# Fitting a minibinder to an integron gene cassette protein

The surface covered by the binder is mostly helical. It joins a stretch from early in the target's chain to another near its end, with a few nonpolar side chains set among many charged ones. The target is a bacterial integron gene cassette protein, and the 89-residue minibinder meets it with strands and loops.

Target sequence: MKKINTKIELNYEDKKRLLEYEIRMFRQTCEEFCGFSSKSQFEKNLLIESLAIHSRVLIDFFYGEKKKGGLYMNDLHAQDFMPDGVEWKKERSSQPQLFVDIKDKADKQLAHLSAWRAEFQRNGQNGWSANKILLEMEKVIQKFDRIFDIQNS

Starting binder: MIQKKFEVNAKNVEEAANKTKDYALERLNGDVDIEENVLPDGVIALLLPSGELLIVVIIYERGGKIVVVLLFTKKARELAEEIKSVLKS

The predicted pose of the binder on its target:
């Protein structure tokens, strides 16, 4: 078993596979919000949690900073995929306020029992807008794809 | 969602976006909601009035050509193929 502070080296294909998985999960989750009101409460909770998790992962991938050590040193970021001399921070658009709000909401709502969860649940879809999140995320995914050339099939 | 990516015969992103919106409005007899974020690239969502997502259309320029990406639900497959045909004509 590897220790938590062990650097894990990934080849190009493994990095690509992990990214493709996260994009696929994000897109499928957004699609499943179709018919949200008719789903069971359990299904609604799963969809919101999936949306929050995969949105948070992609936001960190595109807008987060690479860590040199500690718990998160093995996280992948968009900069890891850039050609030499290309700074992803300069290529990307500035982070939309929506993504800032999503990160804050996800941190408050997930994995914690808090009064914030009740507050979010009073809004439809617990205050999540899958369509708006999808639109903003696709902008940054496609900008990344122009440089890295992700092959989605 | 199903993804299709193709090049289109349009002068710029705005033209491709307008063709897409115009076709969708005509085809669905105005029974479509359109959400878009056009600058600098076209990102368009086509929804039923119920809020049900049908298609996301992404439009950008690469190498002097206009590229369109359609992300669509299974229900919207026919509409997506029609939009592709309109944009490629």
């Amino acid at each position: 078993m590897k220790k938590i502070n062990t650097k894990i080296e990934l080849n190009y294909e493994d990095k690509k596979r992990l990214l493709e998985y996260e994009i696929r999960m994000f897109r499928q989750t957004c699609e499943e919000f179709c018919g949200f009101s008719s789903k069971s409460q359990f299904e609604k909770n799963l969809l919101i949690e999936s949306l929050a998790i995969h949105s948070r992962v992609l936001i960190d991938f595109f807008y987060g900073e690479k860590k040199k050590g500690g718990l998160y040193m093995n996280d992948l970021h968009a900069q890891d995929f850039m050609p030499d001399g290309v700074e992803w921070k300069k290529e990307r658009s500035s982070q939309p306020q929506l993504f800032v709000d999503i990160k804050d909401k996800a941190d408050k709502q997930l994995a914690h029992l808090s009064a914030w969860r009740a507050e979010f649940q009073r809004n439809g879809q617990n205050g999540w807008s899958a369509n708006k999140i999808l639109l903003e995320m696709e902008k940054v995914i496609q900008k990344f794809d122009r440089i890295f050339d992700i092959q989605n099939s | 969602m199903i993804q299709k990516k193709f090049e289109v015969n349009a002068k710029n992103v705005e033209e491709a976006a307008n063709k897409t919106k115009d076709y969708a409005l005509e085809r669905l007899n105005g029974d479509v909601d359109i959400e878009e974020n056009v600058l600098p690239d076209g990102v368009i969502a086509l929804l039923l009035p119920s809020g049900e997502l049908l298609i996301v259309v992404i439009i950008y320029e690469r190498g002097g050509k206009i590229v369109v990406v359609l992300l669509f639900t299974k229900k919207a497959r026919e509409l997506a193929e029609e939009i592709k045909s309109v944009l490629k004509s």

All structures and outcomes here are computed predictions, and none has been measured. Each candidate adds mutations to the working design, the best binder so far, and replaces it only if it is predicted to do better.

## The loop at position 41 and the amino terminus

How would glutamate 35 to glutamine, with aspartate 41 to serine, change the interaction with the target?

It would weaken it, according to the prediction. The binder's Asp41 sits in a loop and forms a salt bridge with target Arg146, while Glu35, on strand 2, only grazes target Lys132 and Leu135. Both mutations remove a negative charge near basic residues, which may explain the loss, though the candidate cannot be placed reliably on the target.

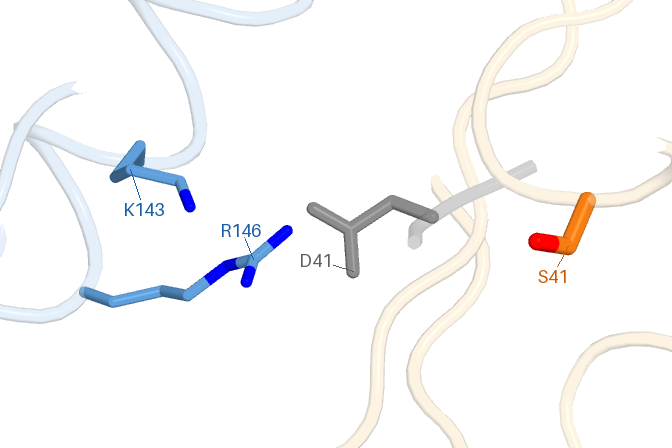
Aspartate 41 to serine, laid onto the earlier design's pose, with the old side chain gray, the new one orange and target Lys143 and Arg146 blue. Here and below, any dashes link polar atoms that lie close in one sampled model; the text follows the consensus of the predictions, so the two can differ.

Would one expect a candidate with aspartate 41 to glutamate and lysine 74 to leucine to bind less well?

Yes, weaker binding is expected. Glutamate keeps the charge that pairs with target Arg146 but is longer, and leucine removes a positive charge from helix 2, near target Glu31. Reach may matter as well as charge at position 41, but the modelled placement is uncertain and either mutation could be responsible.

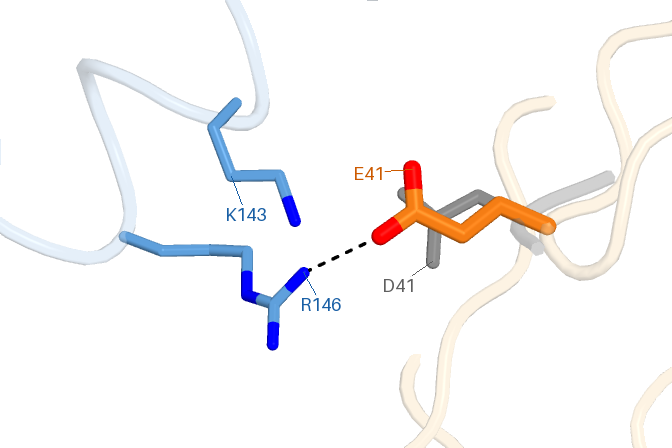
Aspartate 41 to glutamate, with target Lys143 and Arg146.

Does the binder gain or lose affinity with methionine 1 to histidine and leucine 39 to glutamine?

It loses predicted affinity. The binder's Met1 rests against target Glu31 and Leu134, and its backbone hydrogen-bonds to that glutamate. Leu39, on strand 2, just brushes target Lys139. The candidate has no dependable pose, but making these side chains polar plausibly costs nonpolar packing.

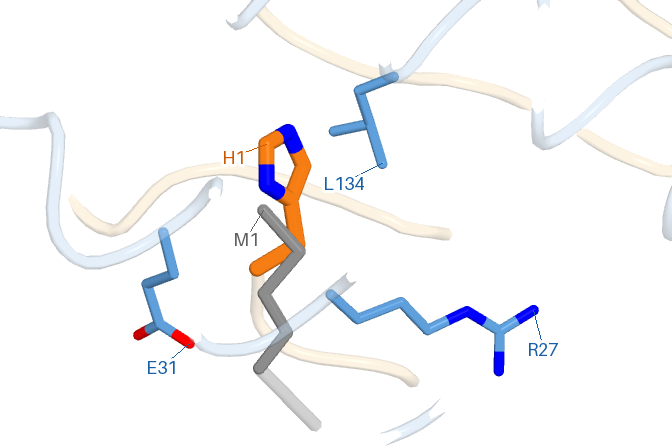
Methionine 1 to histidine, with target Arg27, Glu31 and Leu134.

## The strands facing the target's last helix

Which way does affinity shift with proline 40 to aspartate and isoleucine 58 to phenylalanine?

Upward; predicted affinity rises greatly, and this becomes the working design. On strand 4, Ile58 lay against target Gln142, whereas Phe58 spreads across target Glu138, Lys139 and Gln142. The carbon stems of these long polar side chains can make a good bed for a ring. Hydrogen bonds also appear from binder Gln3 to target Gln142 and from the backbone of binder Lys74 to target Glu31. Loop position 40 has no lasting contact before or after, so the ring is the likelier cause, although it is not tested alone.

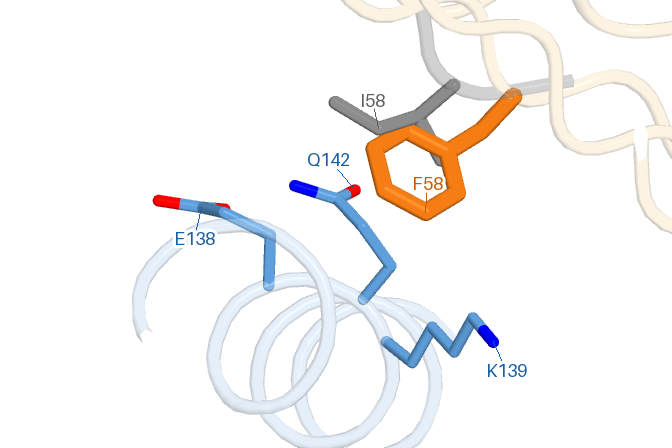
Isoleucine 58 to phenylalanine, with target Glu138, Lys139 and Gln142.

Should leucine 47 to lysine and tyrosine 60 to histidine go into affinity maturation?

They are optional; predicted binding seems unaffected, and they are not kept. On strand 3, Lys47 gives up the leucine's faint contact with target Asn131. On strand 4, His60 leans on target Arg146 as the tyrosine did, suggesting that a smaller ring can serve.

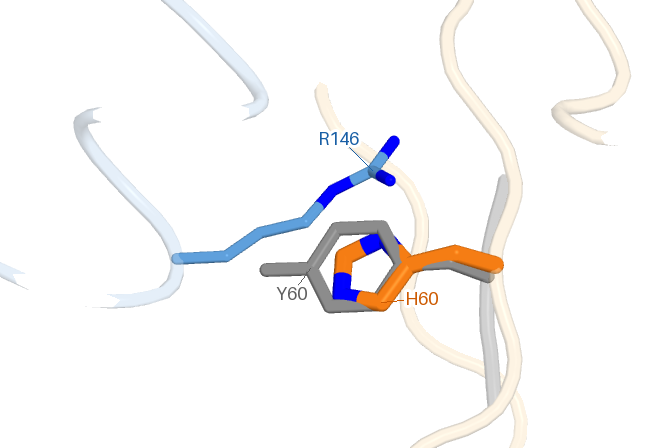
Tyrosine 60 to histidine, with target Arg146.

Do lysine 5 to arginine and lysine 84 to glutamate improve recognition of the target?

No; modelled recognition is about the same, and the working design stands. Arg5, on strand 1, preserves the lysine's salt bridges to target Asp145 and Asp149, so either positive side chain appears adequate. Position 84, on helix 2, has no steady contact in either form. New hydrogen bonds from binder Gln3 to target Asp145 and from binder Arg62 to the backbone of target Arg146 bring no evident benefit.

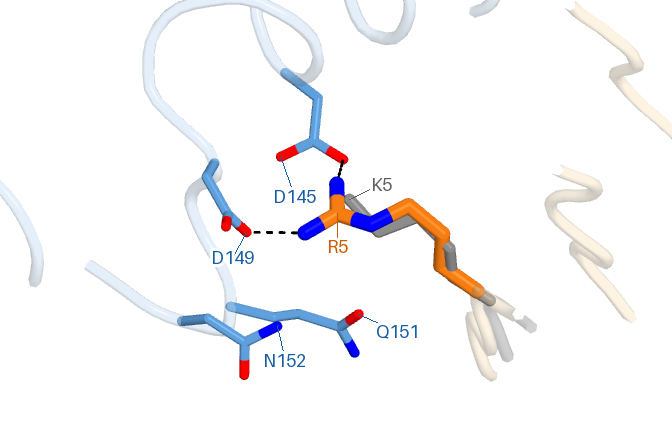
Lysine 5 to arginine, with target Asp145, Asp149, Gln151 and Asn152.

## Around the target's leucine patch and along its helix

What would methionine 1 to isoleucine and glycine 51 to tyrosine do to the interaction?

They are predicted to weaken it. Ile1 retains the methionine's contacts with target Arg27, Glu31 and Leu134, but Tyr51 loses the loop's backbone hydrogen bond to target Asn131. Elsewhere, binder Leu71 leaves target Arg27, while binder Glu52 and Leu54 gain contacts with target Gly35 and Leu134, respectively. These mixed changes single out neither mutation.

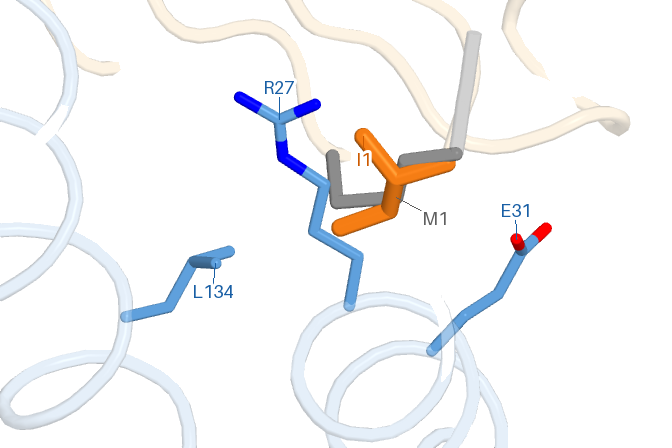
Methionine 1 to isoleucine, with target Arg27, Glu31 and Leu134.

Would one anticipate poorer binding from asparagine 37 to tyrosine with lysine 74 to tyrosine?

No, comparable binding is predicted, and neither is adopted. On strand 2, Asn37 skims target Lys139, whereas Tyr37 settles against target Leu135 without apparent reward. Position 74 still bonds to target Glu31 through its backbone, which needs no particular side chain.

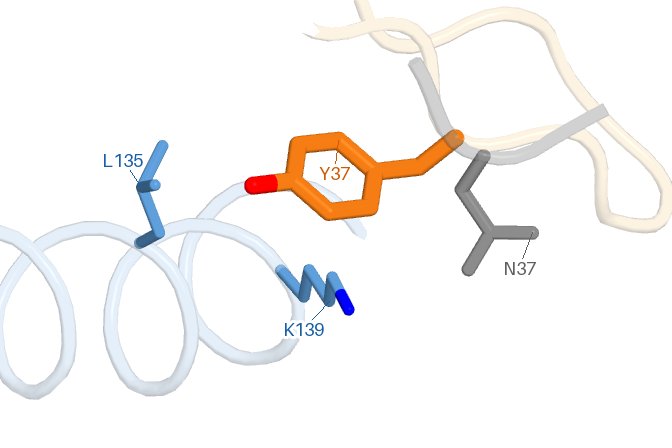
Asparagine 37 to tyrosine, with target Leu135 and Lys139.

Is affinity gained or lost with glutamate 35 to arginine and phenylalanine 58 to leucine?

Much of the predicted affinity is lost, and no reliable pose remains. Leucine lacks the broad ring that covered target Glu138, Lys139 and Gln142, and the result fits the earlier, poorer showing with isoleucine. However, replacing Glu35, in light contact with target Leu135, also reverses a charge near a lysine-bearing stretch of the target and may contribute.

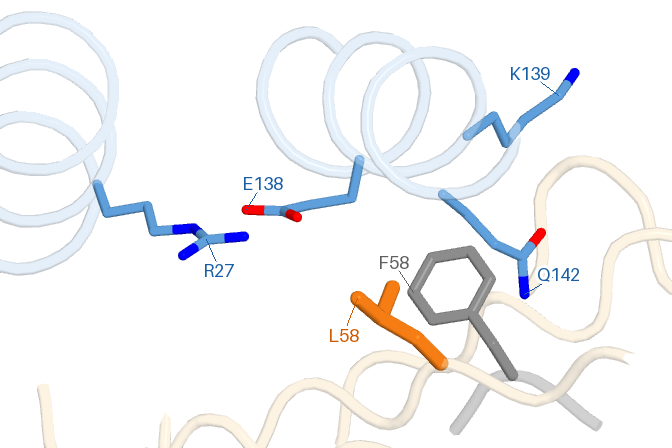
Phenylalanine 58 to leucine, with target Arg27, Glu138, Lys139 and Gln142.

In which direction do leucine 53 to tyrosine and threonine 73 to isoleucine move affinity?

In neither; computed affinity is about level, so the working design stays. Tyr53, on strand 4, keeps the leucine's contact with target Leu134 and adds target Asn131. In its loop, Ile73 lies against target Glu31 as threonine did. Binder Val56 loses touch with target Leu135, perhaps offsetting the added packing.

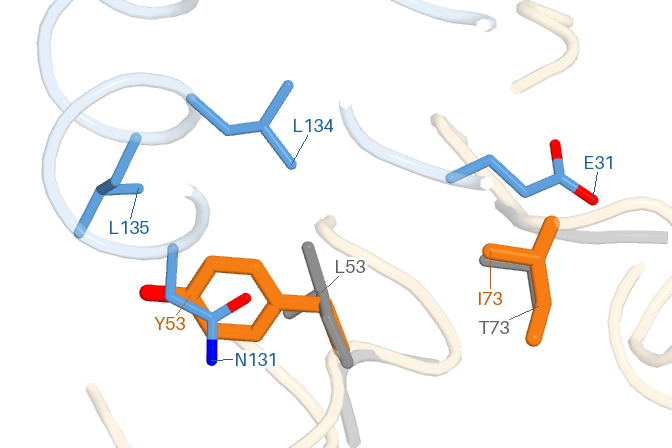
Leucine 53 to tyrosine and threonine 73 to isoleucine, with target Glu31, Asn131, Leu134 and Leu135.

## The edge near target Arg27 and Glu31

Do methionine 1 to phenylalanine and tyrosine 60 to methionine belong in affinity maturation?

No; they seem to undermine predicted binding severely. Phe1 keeps the methionine's contacts with target Arg27, Glu31 and Leu134, while Met60 hardly engages target Arg146. A flat ring may suit that arginine better than a flexible chain, as the tolerated histidine suggests, but extra bulk at position 1 could also hurt.

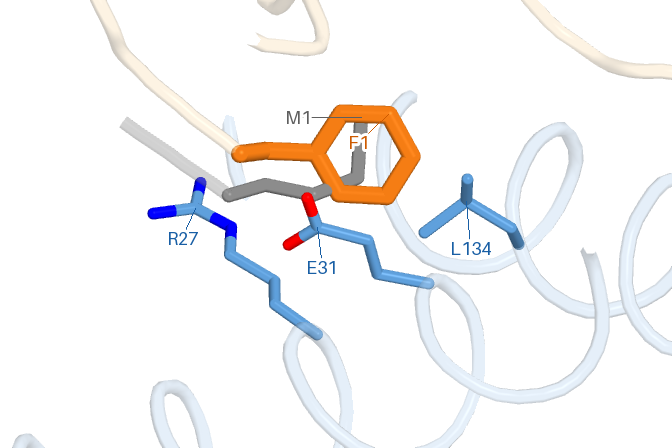
Methionine 1 to phenylalanine, with target Arg27, Glu31 and Leu134.

Does glutamine 3 to alanine, with lysine 74 to tyrosine, confer better recognition?

Yes, modelled recognition improves, and both enter the working design. On strand 1, Gln3 hydrogen-bonded to target Arg27, Gln142 and, through its backbone, Gln151; Ala3 merely grazes the target. Tyr74 keeps the backbone bond to target Glu31. Meanwhile, the backbone of binder Met1 bonds to target Gln28, and binder Arg62 rests on target Arg146 and bonds to its backbone. Since Tyr74 brought no gain in its earlier pairing, the small alanine may be letting its neighbors settle, though no candidate isolates it.

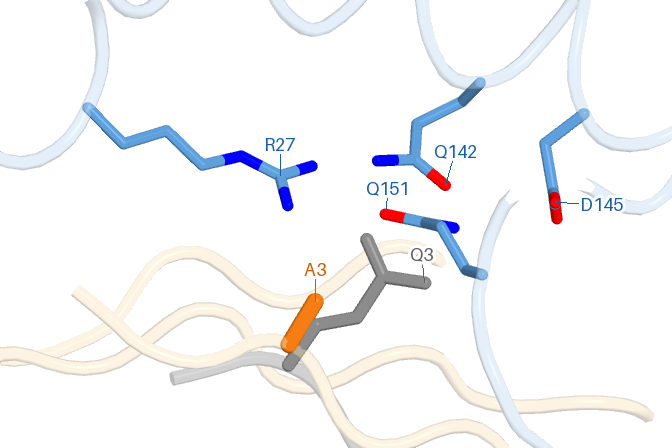
Glutamine 3 to alanine, with target Arg27, Gln142, Asp145 and Gln151.

How would the interaction respond to methionine 1 to glutamine and valine 69 to isoleucine?

It would weaken sharply in the model, which finds no trustworthy placement. Glutamine is about as long as methionine but polar, and probably a poorer partner for target Leu134. Val69, on strand 5, only brushed target Gln142 and Gln151, but crowding from the larger isoleucine cannot be excluded.

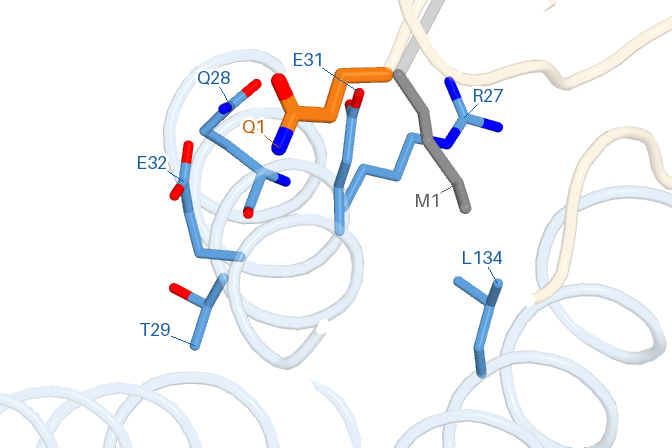
Methionine 1 to glutamine, laid onto the earlier design's pose, with target residues including Arg27, Gln28, Glu31 and Leu134.

Should one expect weaker binding after proline 49 to alanine and tyrosine 74 to glutamate?

No; better binding is expected, and this becomes the working design. On strand 3, Ala49 just reaches target Asn131, where proline had no stable contact. Glu74 keeps the backbone bond to target Glu31. Farther away, binder Glu35 meets target Leu135, binder Asn37 hydrogen-bonds to target Lys139, and binder Asp41 gains a salt bridge to target Lys143. Binder Gly51 and Val56 release target Asn131 and Leu135, respectively. The benefit may come from a small resettling of the sheet, since the mutated residues' own contacts do not explain it.

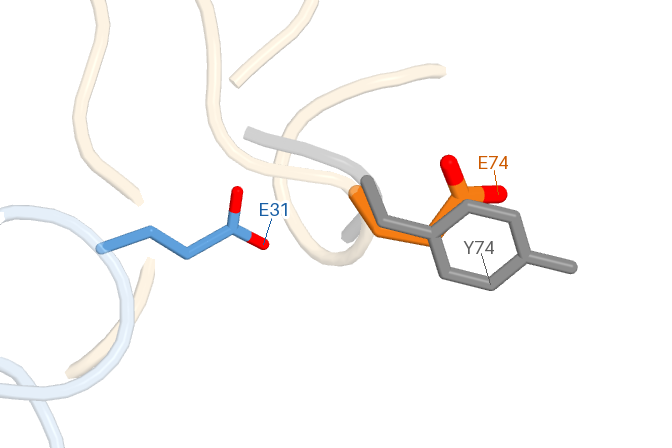
Tyrosine 74 to glutamate, with target Glu31.

## The target's basic stretch and tail

Do valine 43 to glutamate and alanine 45 to valine add affinity or cost it?

They cost predicted affinity. Both strand 3 positions go from marginal to firm contact: Glu43 forms a salt bridge with target Arg146, and Val45 presses on target Leu135. Binder Glu35 also pairs with target Lys132. Yet binder Asp41 loses its bridge to target Arg146, and binder Lys5 loses target Asp149. The new glutamate may simply compete for an arginine that already had a partner.

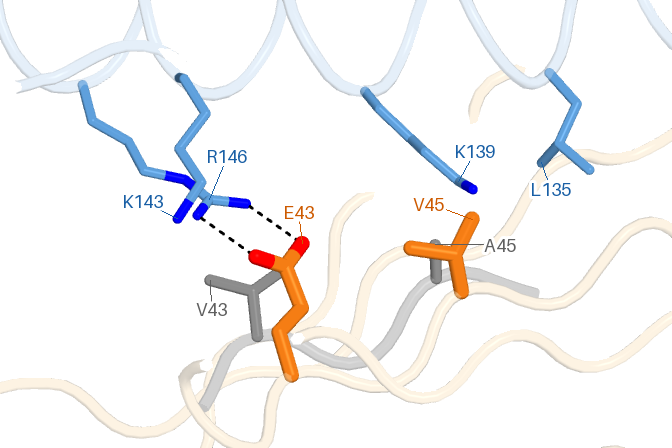
Valine 43 to glutamate and alanine 45 to valine, with target Leu135, Lys139, Lys143 and Arg146.

Where does affinity go with leucine 39 to lysine and glutamate 52 to aspartate?

Downward; predicted affinity drops. Lys39 lies against target Lys139 as the leucine did, but brings like charges together. The shorter Asp52 scarcely reaches target Cys34, on which the loop's glutamate rested. Either change could account for the decline.

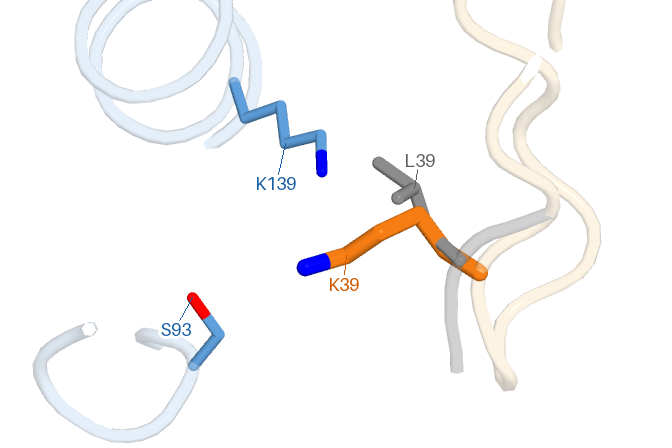
Leucine 39 to lysine, with target Ser93 and Lys139.

Are methionine 1 to histidine and alanine 3 to tryptophan worth taking into affinity maturation?

No; predicted binding suffers badly. His1 adds hydrogen bonds to target Glu31 and the backbone of target Arg27, but abandons target Leu134. Trp3 trades alanine's glancing contacts for packing against target Asn152. Binder Lys5 loses target Asp149, binder Leu54 leaves target Asn131, and binder Arg62 loses its bond to the backbone of target Arg146. Lost nonpolar contact at position 1 and bulk at position 3 may both unsettle the interface.

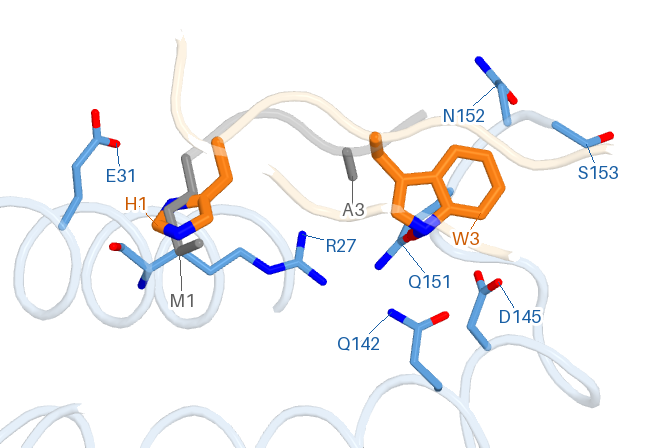
Methionine 1 to histidine and alanine 3 to tryptophan, with target residues including Arg27, Glu31, Gln151 and Asn152.

## The whole interface

The best design carries glutamine 3 to alanine, proline 40 to aspartate, proline 49 to alanine, isoleucine 58 to phenylalanine and lysine 74 to glutamate. It is predicted to bind far better than the starting binder, with a confidently modelled interface.

Final binder: MIAKKFEVNAKNVEEAANKTKDYALERLNGDVDIEENVLDDGVIALLLASGELLIVVFIYERGGKIVVVLLFTEKARELAEEIKSVLKS

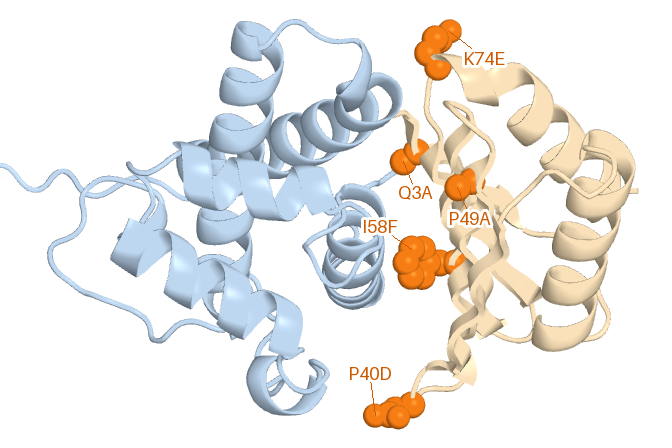
The final complex, with the target pale blue, the binder pale orange and side chains that differ from the start as orange spheres.

Because mutations come in pairs, the preferences at single positions are inferences. The predictions favor an aromatic ring at binder position 58, across target Glu138, Lys139 and Gln142, and another at 60, against target Arg146. They favor methionine at 1, which joins binder Leu54 and Val56 around target Leu134; every candidate that replaces it fares worse.

Around that packing, they favor aspartate at binder position 41 for target Lys143 and Arg146, a positive side chain at 5 for target Asp145 and Asp149, a small residue at 3, leucine at 39 and glutamate's reach at 52. Position 74 bonds through its backbone and accepts quite different side chains.

The predictions argue against polar residues at binder position 1, loss of either ring, bulk at 3, positive charge at 35 or 39, and an acid at 43 that competes with binder Asp41.